Side-chain changes in a minibinder against the CBM3 domain of endoglucanase F

The starting design is a 71-residue minibinder that lays two helices and a loop against the strands and neighbouring loops of its target, the CBM3 domain of endoglucanase F from Acetivibrio thermocellus. All structures and effects on binding described here are computed, not measured.

Target sequence: TPGEEFYVEAAVNAAGPGFVNIKASIINKSGWPARGSDKLSAKYFVDISEAVAKGITLDQITVQSTTNGGAKVSQLLPWDPDNHIYYVNIDFTGINIFPGGINEYKRDVYFTITAPYGEGNWDNTNDFSFQGLEQGFTSKKTEYIPLYDGNVRVWGKVPD

Starting design: SEIARIAKNIKDAADDDDPEEKVDFFTNMIDTFERLNSPVYQKDYDAFVKAMKAILAKAEVELREERARNQ

Backbone model:
């Protein structure tokens, strides 16, 4: 497909009541011309309506990333808070991701979103970025984790 | 089930031949599961952590050996 020079692949490593563990890969396969970027970032969108309905506050939901590929991985940031849409920002600003080389064309980041344990406290199935992801070791390309080069969205979609 | 799916993911990752990817995967998975508390699944989570630590130790040896060969 023309224009697939920057994209995101992802997988769900594990999910359960109160958590989801995501692997995301930020990929630069530009080749006409080959272009580096040191301003790439991605957003993982969640809908916390079920947590809010259970009285869980935003500060009880944590994002943790031990293997972050050099990214700064945020806590949940507001996208559309009136509709309970938040996102994890995965920020590779300052790290050049350049097509080519063994370890230069992509960066892998792992992160976990955790809420207090309980049935119905966390629902991955209504999260924009969870769409189409499979549980497994092998990542797949996803349009539901958008990728930005600076302020410009170069891949994927955002929730309405 | 959730437990069966997690166990399958662990097995699939353990069978990968890239030691750096295995180290990354299992380091992250261990850290995740050590932070979880589940009145229903705690024994299963603890068993996963124990199994993953053994796999991680082997993957770390493989990674160090790979890096030594490439110097």
């Amino acid at each position: 497909t023309p224009g697939e020079e920057f994209y995101v692949e992802a997988a769900v490593n594990a999910a359960g009541p109160g958590f989801v563990n995501i692997k995301a890969s930020i990929i630069n396969k530009s080749g006409w011309p080959a272009r580096g970027s040191d301003k790439l970032s991605a957003k993982y969108f969640v809908d916390i309506s079920e947590a809010v309905a259970k009285g869980i506050t935003l500060d009880q939901i944590t994002v943790q990333s031990t293997t972050n590929g050099g990214a700064k991985v945020s806590q949940l940031l507001p996208w559309d808070p009136d509709n309970h849409i938040y996102y994890v920002n995965i920020d590779f600003t300052g790290i050049n991701i350049f097509p080519g080389g063994i370890n230069e064309y992509k960066r892998d980041v792992y992160f976990t979103i955790t809420a207090p344990y309980g049935e119905g406290n966390w629902d991955n199935t209504n999260d924009f970025s969870f769409q189409g992801l499979e549980q497994g070791f092998t990542s797949k390309k996803t349009e539901y984790i958008p990728l930005y080069d600076g302020n410009v969205r170069v891949w994927g979609k955002v929730p309405d | 089930s959730e437990i069966a799916r997690i166990a399958k993911n662990i097995k699939d990752a353990a069978d990968d031949d890239d030691p750096e990817e295995k180290v990354d995967f299992f380091t992250n998975m261990i850290d995740t599961f050590e932070r979880l508390n589940s009145p229903v699944y705690q024994k299963d989570y603890d068993a996963f952590v124990k199994a993953m630590k053994a796999i991680l130790a082997k993957a770390e040896v493989e990674l160090r050996e790979e890096r030594a060969r490439n110097q």

The binder's first helix runs past target Asn13, Ala14 and the loop from Gln135 to Phe137. Its second helix crosses the strands bearing target Phe19, Asn21, Tyr110 and Thr112, and the loop that follows reaches target Tyr117. Every mutation is in the binder, and each design is built on and compared with the best one so far, called the reference.

1. Could F25W weaken the interaction with the target? Unlikely; it is predicted to strengthen it. In the binder's second helix, Phe25 rests against target Asn13 and Phe137. Tryptophan keeps both contacts, reaches target Tyr110 and forms a hydrogen bond to Asn13. Its larger ring and NH donor probably suit this partly aromatic, partly polar patch. This design becomes the reference.

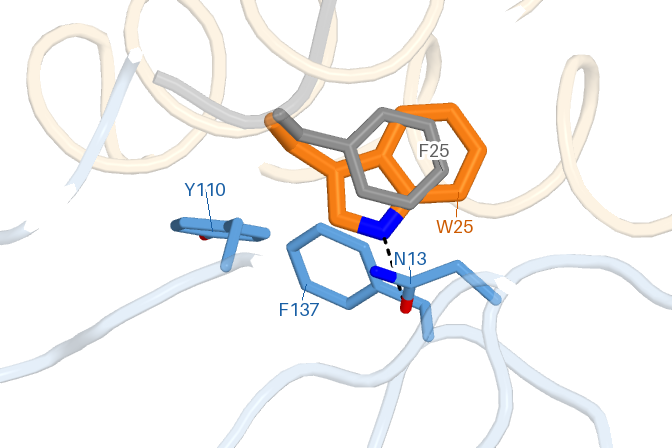
F25W, with the old side chain in gray, the new one in orange, and target Asn13, Tyr110 and Phe137 in blue. Each close-up shows one of several predicted models, with close polar atoms joined by dashes; some don't hold up in repeat predictions, and the text doesn't count them.

2. Would W25M with S38M hurt the binder's grip? Yes, predicted binding weakens. Binder Met25 still meets target Tyr110 and Phe137 but loses Asn13, hydrogen bond included. In the binder's loop, Met38 adds target Pro17 and Gly18 to serine's contact with Tyr117. The loss at position 25 may outweigh that extra packing, though the mutations are not separated.

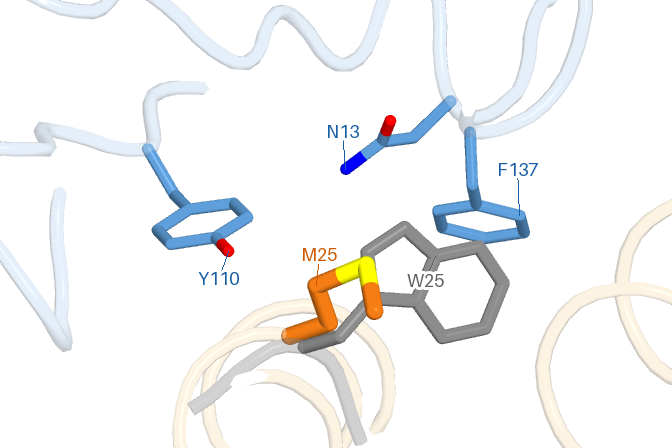
W25M beside target Asn13, Tyr110 and Phe137.

3. Where does the design with A13V and T32E land relative to the reference? Far below it in predicted binding. Binder Thr32 hydrogen-bonds to target Asn21 and Thr112, whereas glutamate keeps only the Thr112 bond and lies against target Phe19. A long, charged side chain may fit poorly against these strands. Binder Val13 touches target Phe137 as alanine does, but could share the blame.

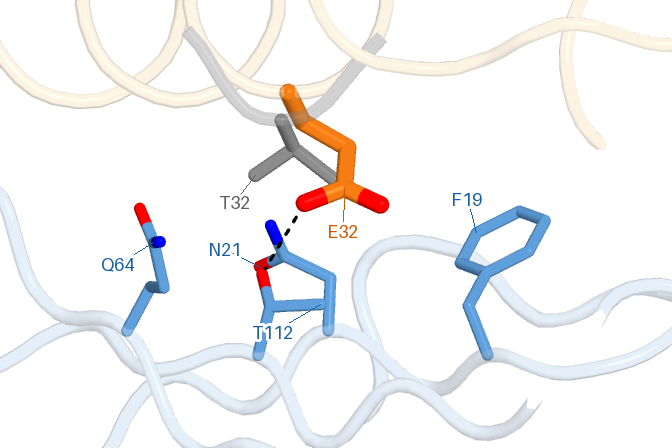
T32E with target Phe19, Asn21, Gln64 and Thr112.

4. Does R5L with W25A strengthen binding? No, modelled binding gets weaker. In the binder's first helix, Leu5 meets target Gln135 just as arginine does. Binder Ala25 stays in touch with target Tyr110 and Phe137 but no longer reaches Asn13. A methyl group offers little surface and no hydrogen bond, making W25A the likelier cause.

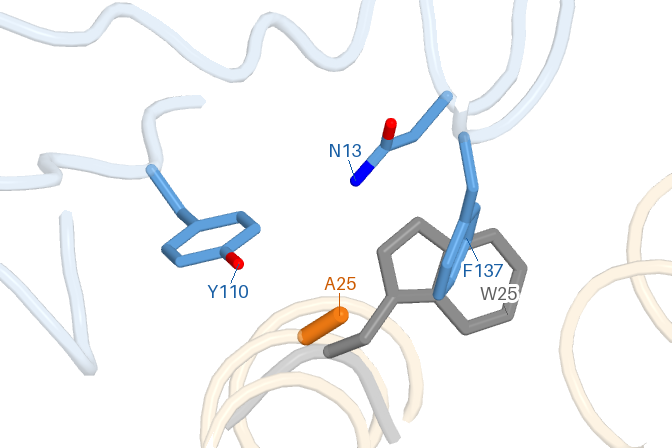
W25A near target Asn13, Tyr110 and Phe137.

5. Is the version with R5Q and T27K a better binder than the reference? Yes, it is predicted to be slightly better. Binder Gln5 retains arginine's contact with target Gln135, and position 27 only grazes target Thr67 before and after. Nearby, binder Asn9 gains a hydrogen bond to Gln135, and binder Met29 gains contact with target Asn13, so the benefit may be indirect. Both mutations are carried forward.

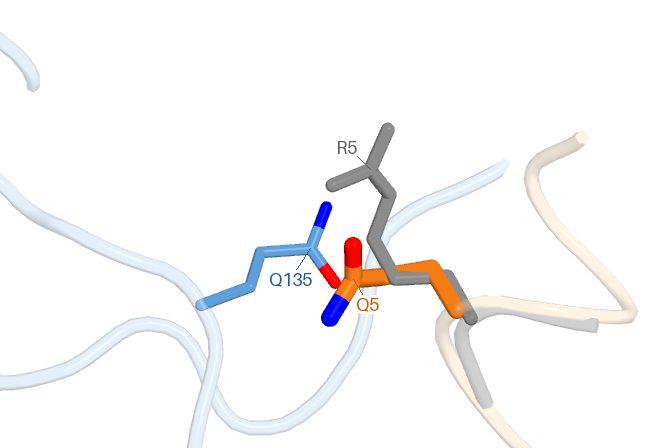
R5Q next to target Gln135.

6. Could D16S with W25F weaken the interaction? Yes, it is predicted to. Binder Ser16, in the loop between the helices, preserves aspartate's contact with target Phe137. Binder Phe25 sits against target Asn13, Tyr110 and Phe137 but cannot donate tryptophan's hydrogen bond to Asn13, which plausibly explains the decline.

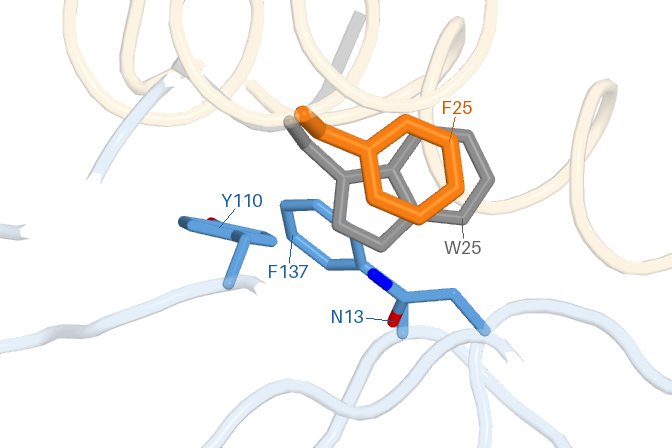
W25F among target Asn13, Tyr110 and Phe137.

7. Would I6T with W25F loosen the binder's hold? Yes, computed binding is weaker. Binder Ile6 only brushes target Ala14, Ala15 and Phe19, while threonine forms a hydrogen bond to target Gln135. However, binder Asn9 loses its own bond to Gln135, and binder Phe25 lacks both the bond to target Asn13 and the contact with Tyr110. The new polar contacts around Gln135 apparently do not compensate.

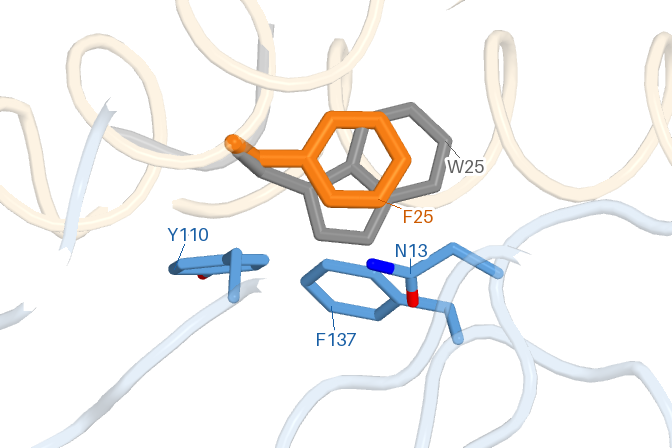
W25F facing target Asn13, Tyr110 and Phe137.

8. Where does N9Q with D31N stand against the reference? Far below it, by prediction. Binder Asn9 hydrogen-bonds to the backbone of target Asn13 and to Gln135. Glutamine, one carbon longer, bonds to the backbones of target Val12 and Asn13 but gives up the Gln135 bond, and binder Met29 loses target Asn13 and Ala14. Binder Asn31 keeps aspartate's bond to target Thr66, so the extra length at position 9 is the stronger suspect.

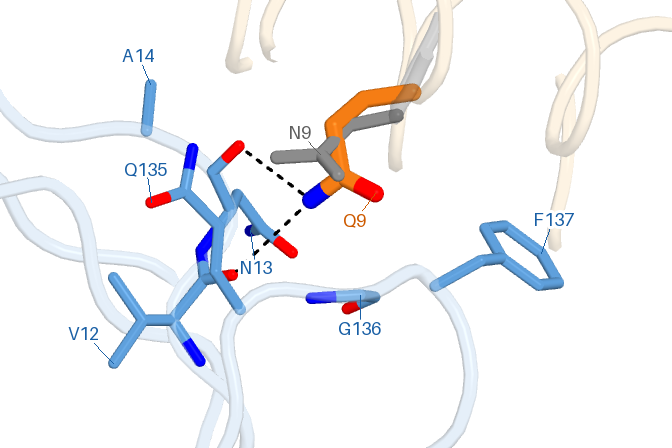
N9Q with target Val12, Asn13, Ala14, Gln135, Gly136 and Phe137.

9. Does N9L with W25S tighten binding? No, predicted binding becomes much weaker. Binder Leu9 lies against target Asn13, Ala14 and Gln135 without either of asparagine's hydrogen bonds. Binder Ser25 bonds to target Tyr110 but leaves Asn13, and binder Asn28 loses its bond to target Asn21. Removing both links to Asn13 at once probably undermines the seating of both helices.

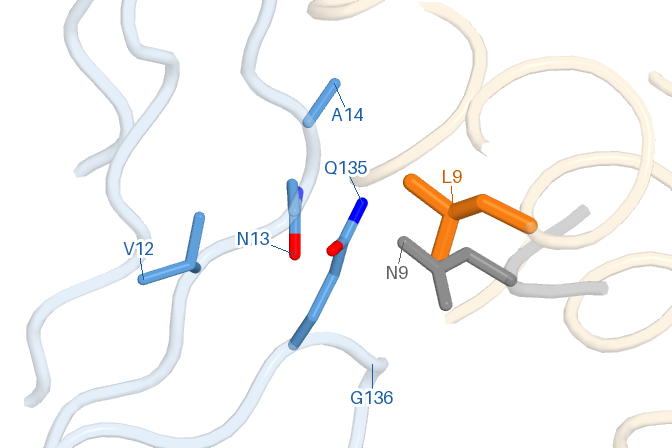
N9L beside target Val12, Asn13, Ala14, Gln135 and Gly136.

10. Is the design with W25F alone a better binder than the reference? No, it is predicted to be a poorer one. Binder Phe25 touches target Asn13, Tyr110 and Phe137, as tryptophan does, but the hydrogen bond to Asn13 disappears. With no second mutation involved, the preference for tryptophan is clear, although ring size may matter alongside the bond.

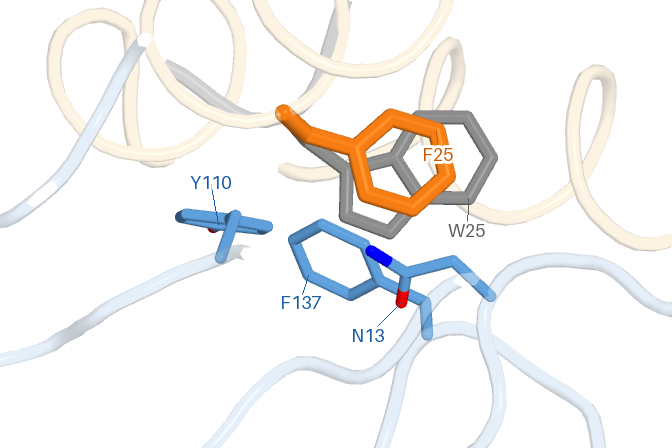
W25F against target Asn13, Tyr110 and Phe137.

11. Could L36I weaken the interaction? Unlikely; binding is expected to stay similar. In the binder's loop, Ile36 keeps leucine's contact with target Phe19 and adds Tyr117, while binder Met29 trades target Asn13 and Ala14 for Asn21. Either hydrophobic shape seems able to cover the Phe19 ring. The reference keeps leucine.

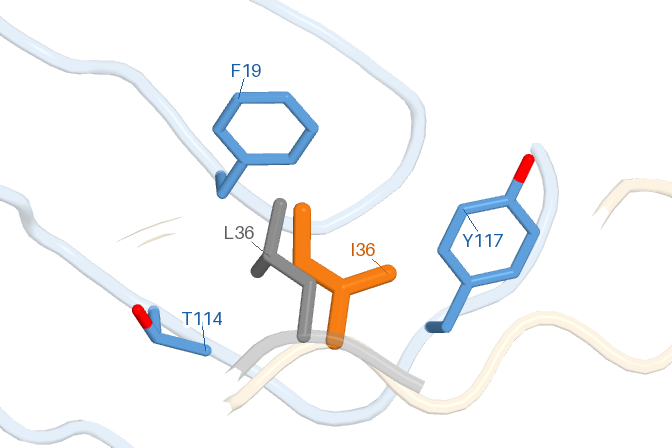
L36I with target Phe19, Thr114 and Tyr117.

12. Would A13W with V40M hurt the binder's grip? No, predicted binding holds steady. Binder Trp13 meets target Phe137 as alanine does, but binder Trp25 loses that contact, suggesting that the two rings compete for one surface. In the loop, binder Met40 only skims target Tyr117, where valine rests against it. Neither mutation is kept.

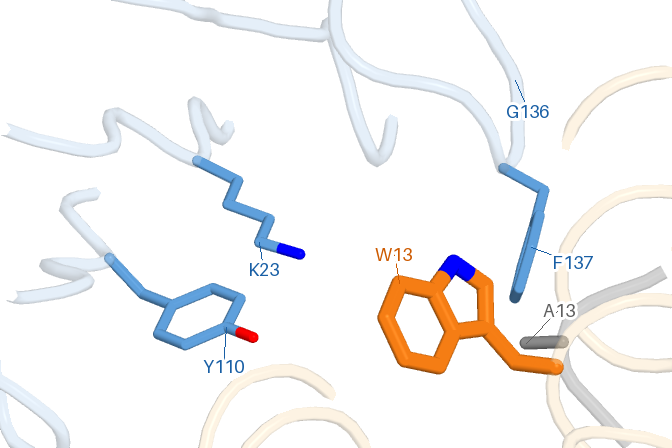
A13W near target Lys23, Tyr110, Gly136 and Phe137.

13. Where does D31N with V40W land relative to the reference? On par in modelled binding. Binder Asn31 maintains the hydrogen bond to target Thr66, so a negative charge seems unnecessary there, which also points toward N9Q as the problem in design 8. Binder Trp40 extends beyond target Tyr117 to Pro17 and Gly118, yet the wider contact brings no net gain. The reference stands.

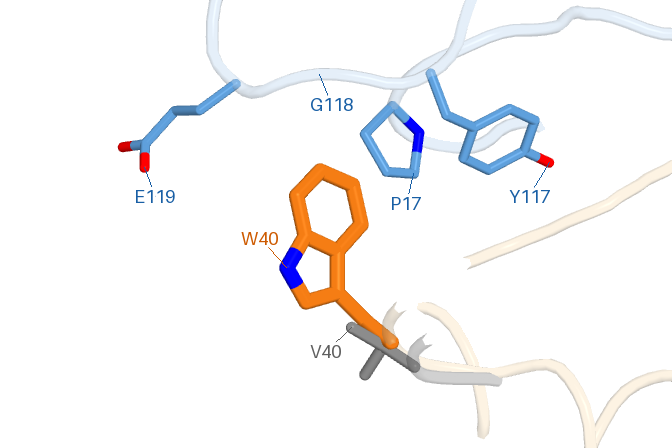
V40W beside target Pro17, Tyr117, Gly118 and Glu119.

14. Does E2P with N37K strengthen binding? Yes, it is predicted to. At the start of the binder's first helix, Glu2 touches target Pro17, whereas proline touches Gly16. Binder position 37 scarcely reaches target Tyr117 in either form. These contacts do not explain the gain. Proline often suits a helix's first turn, and both mutations make the binder less negative, which might help near target Glu119, but neither is tested alone. Both enter the reference.

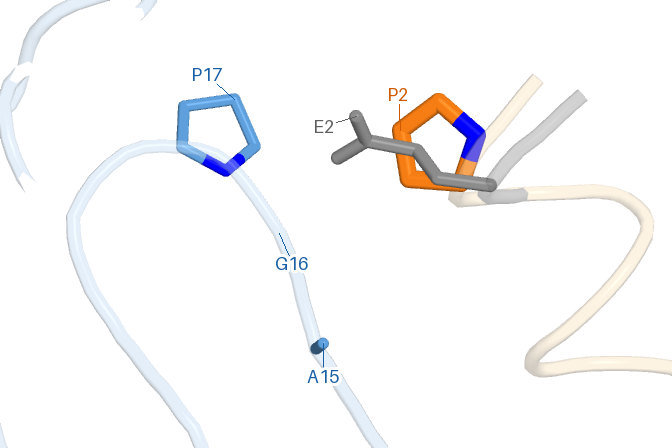
E2P alongside target Ala15, Gly16 and Pro17.

15. Is the version with D24N and W25F a better binder than this reference? No, the prediction makes it poorer. Binder Asn24 retains aspartate's contacts with target Thr67 and Tyr110. Binder Phe25 loses the bond to target Asn13 and the contact with Tyr110. A new salt bridge between binder Glu21 and target Lys106 does not rescue the design, and the result agrees with that of W25F alone.

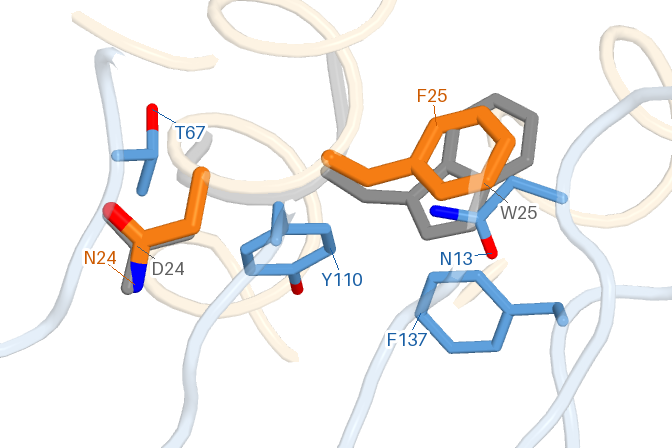
W25F and D24N with target Asn13, Thr67, Tyr110 and Phe137.

16. Could E21A with D24T weaken the interaction? Unlikely; computed binding stays similar. Binder Glu21 forms a salt bridge with target Lys23 but also lies near the negative target Asp108. Alanine removes attraction and repulsion together, perhaps cancelling the two, and still touches target Phe137. Binder Thr24 keeps target Tyr110 while letting go of Thr67. The reference is unchanged.

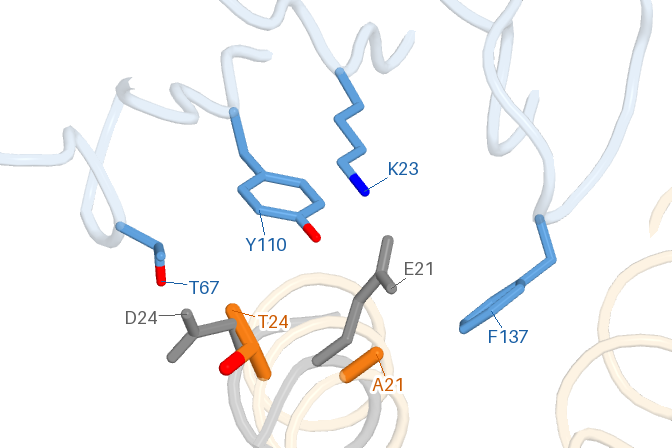
E21A and D24T with target Lys23, Thr67, Tyr110 and Phe137.

17. Would W25L with D31Q hurt the binder's hold? Yes, binding is expected to weaken. Binder Leu25 contacts target Asn13 and Tyr110 but loses Phe137 and the hydrogen bond to Asn13. Binder Gln31 still bonds to target Thr66, while binder Ser38 loses its bond to target Tyr117. Hydrophobic character alone seems insufficient to replace tryptophan, though D31Q may contribute.

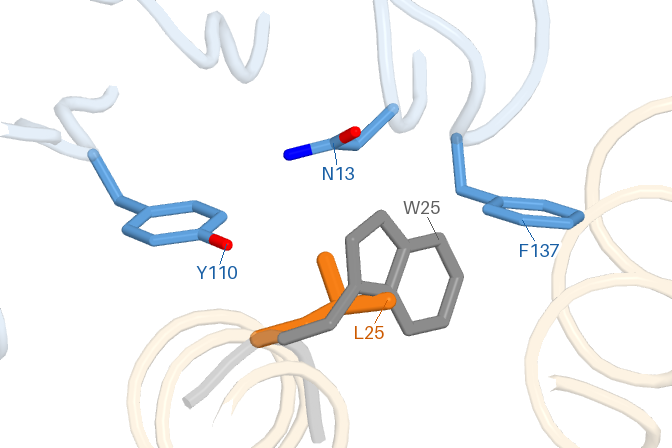
W25L beside target Asn13, Tyr110 and Phe137.

18. Where does A13V with P39W stand against the reference? Far below it in predicted binding. Binder Pro39 rests on target Tyr117, and tryptophan spreads onto Pro17, Gly18, Phe19 and Thr114 as well. Farther off, binder Asn9 loses its bond to target Gln135, and binder Glu21 exchanges target Lys23 for Lys106, suggesting that the bulky ring shifts the binder. Binder Val13 still meets target Phe137, but valine is less suited to helices than alanine and also appears in design 3, so either mutation could be responsible.

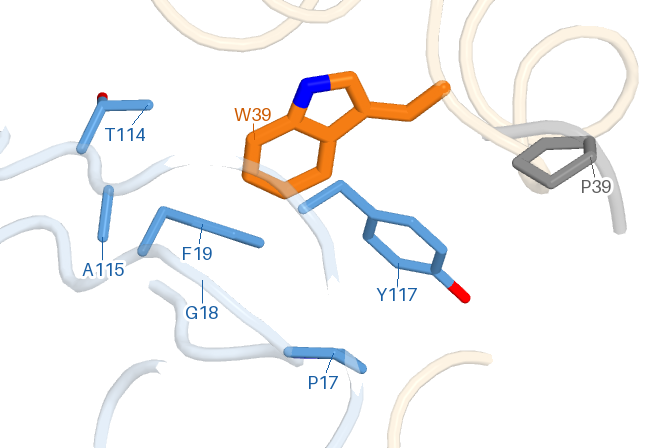
P39W, with the old binder laid onto the new pose, near target Pro17, Gly18, Phe19, Thr114 and Tyr117.

The best of the series is design 14, which carries E2P, R5Q, F25W, T27K and N37K. Its predicted binding is far better than that of the starting design, and its interface is modelled with confidence.

Final design: SPIAQIAKNIKDAADDDDPEEKVDWFKNMIDTFERLKSPVYQKDYDAFVKAMKAILAKAEVELREERARNQ

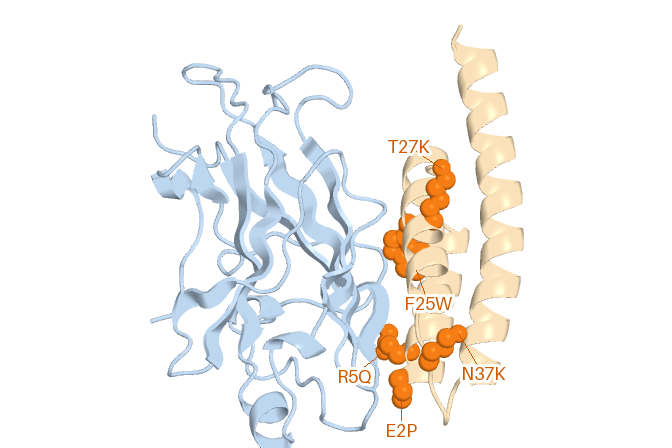
The whole final complex, with the target in pale blue, the binder in pale orange and the side chains that differ from the start as orange spheres.

The predictions most clearly favor tryptophan at binder position 25, where one side chain covers target Tyr110 and Phe137 and hydrogen-bonds to Asn13. Around it they favor short polar residues: binder Asn9 linking target Asn13 and Gln135, and binder Thr32 linking target Asn21 and Thr112, although both preferences rest on paired mutations. Binder position 31 bonds to target Thr66 as either an acid or an amide. Binder Asn28, Met29 and Phe33 also contact the target's strands, but no alternatives are tested.

Toward the edges, the predictions favor binder Pro2 together with Lys37 and, slightly, Gln5 together with Lys27. They accept leucine or isoleucine at binder position 36 over target Phe19, and tolerate some variation at binder positions 21, 24 and 40. They argue against shrinking Trp25 and, less certainly, against a longer or nonpolar residue at 9, glutamate at 32, valine at 13 and tryptophan at 39. Added bulk appears to pay off here when it also supplies a well-placed hydrogen bond and leaves the existing ones intact.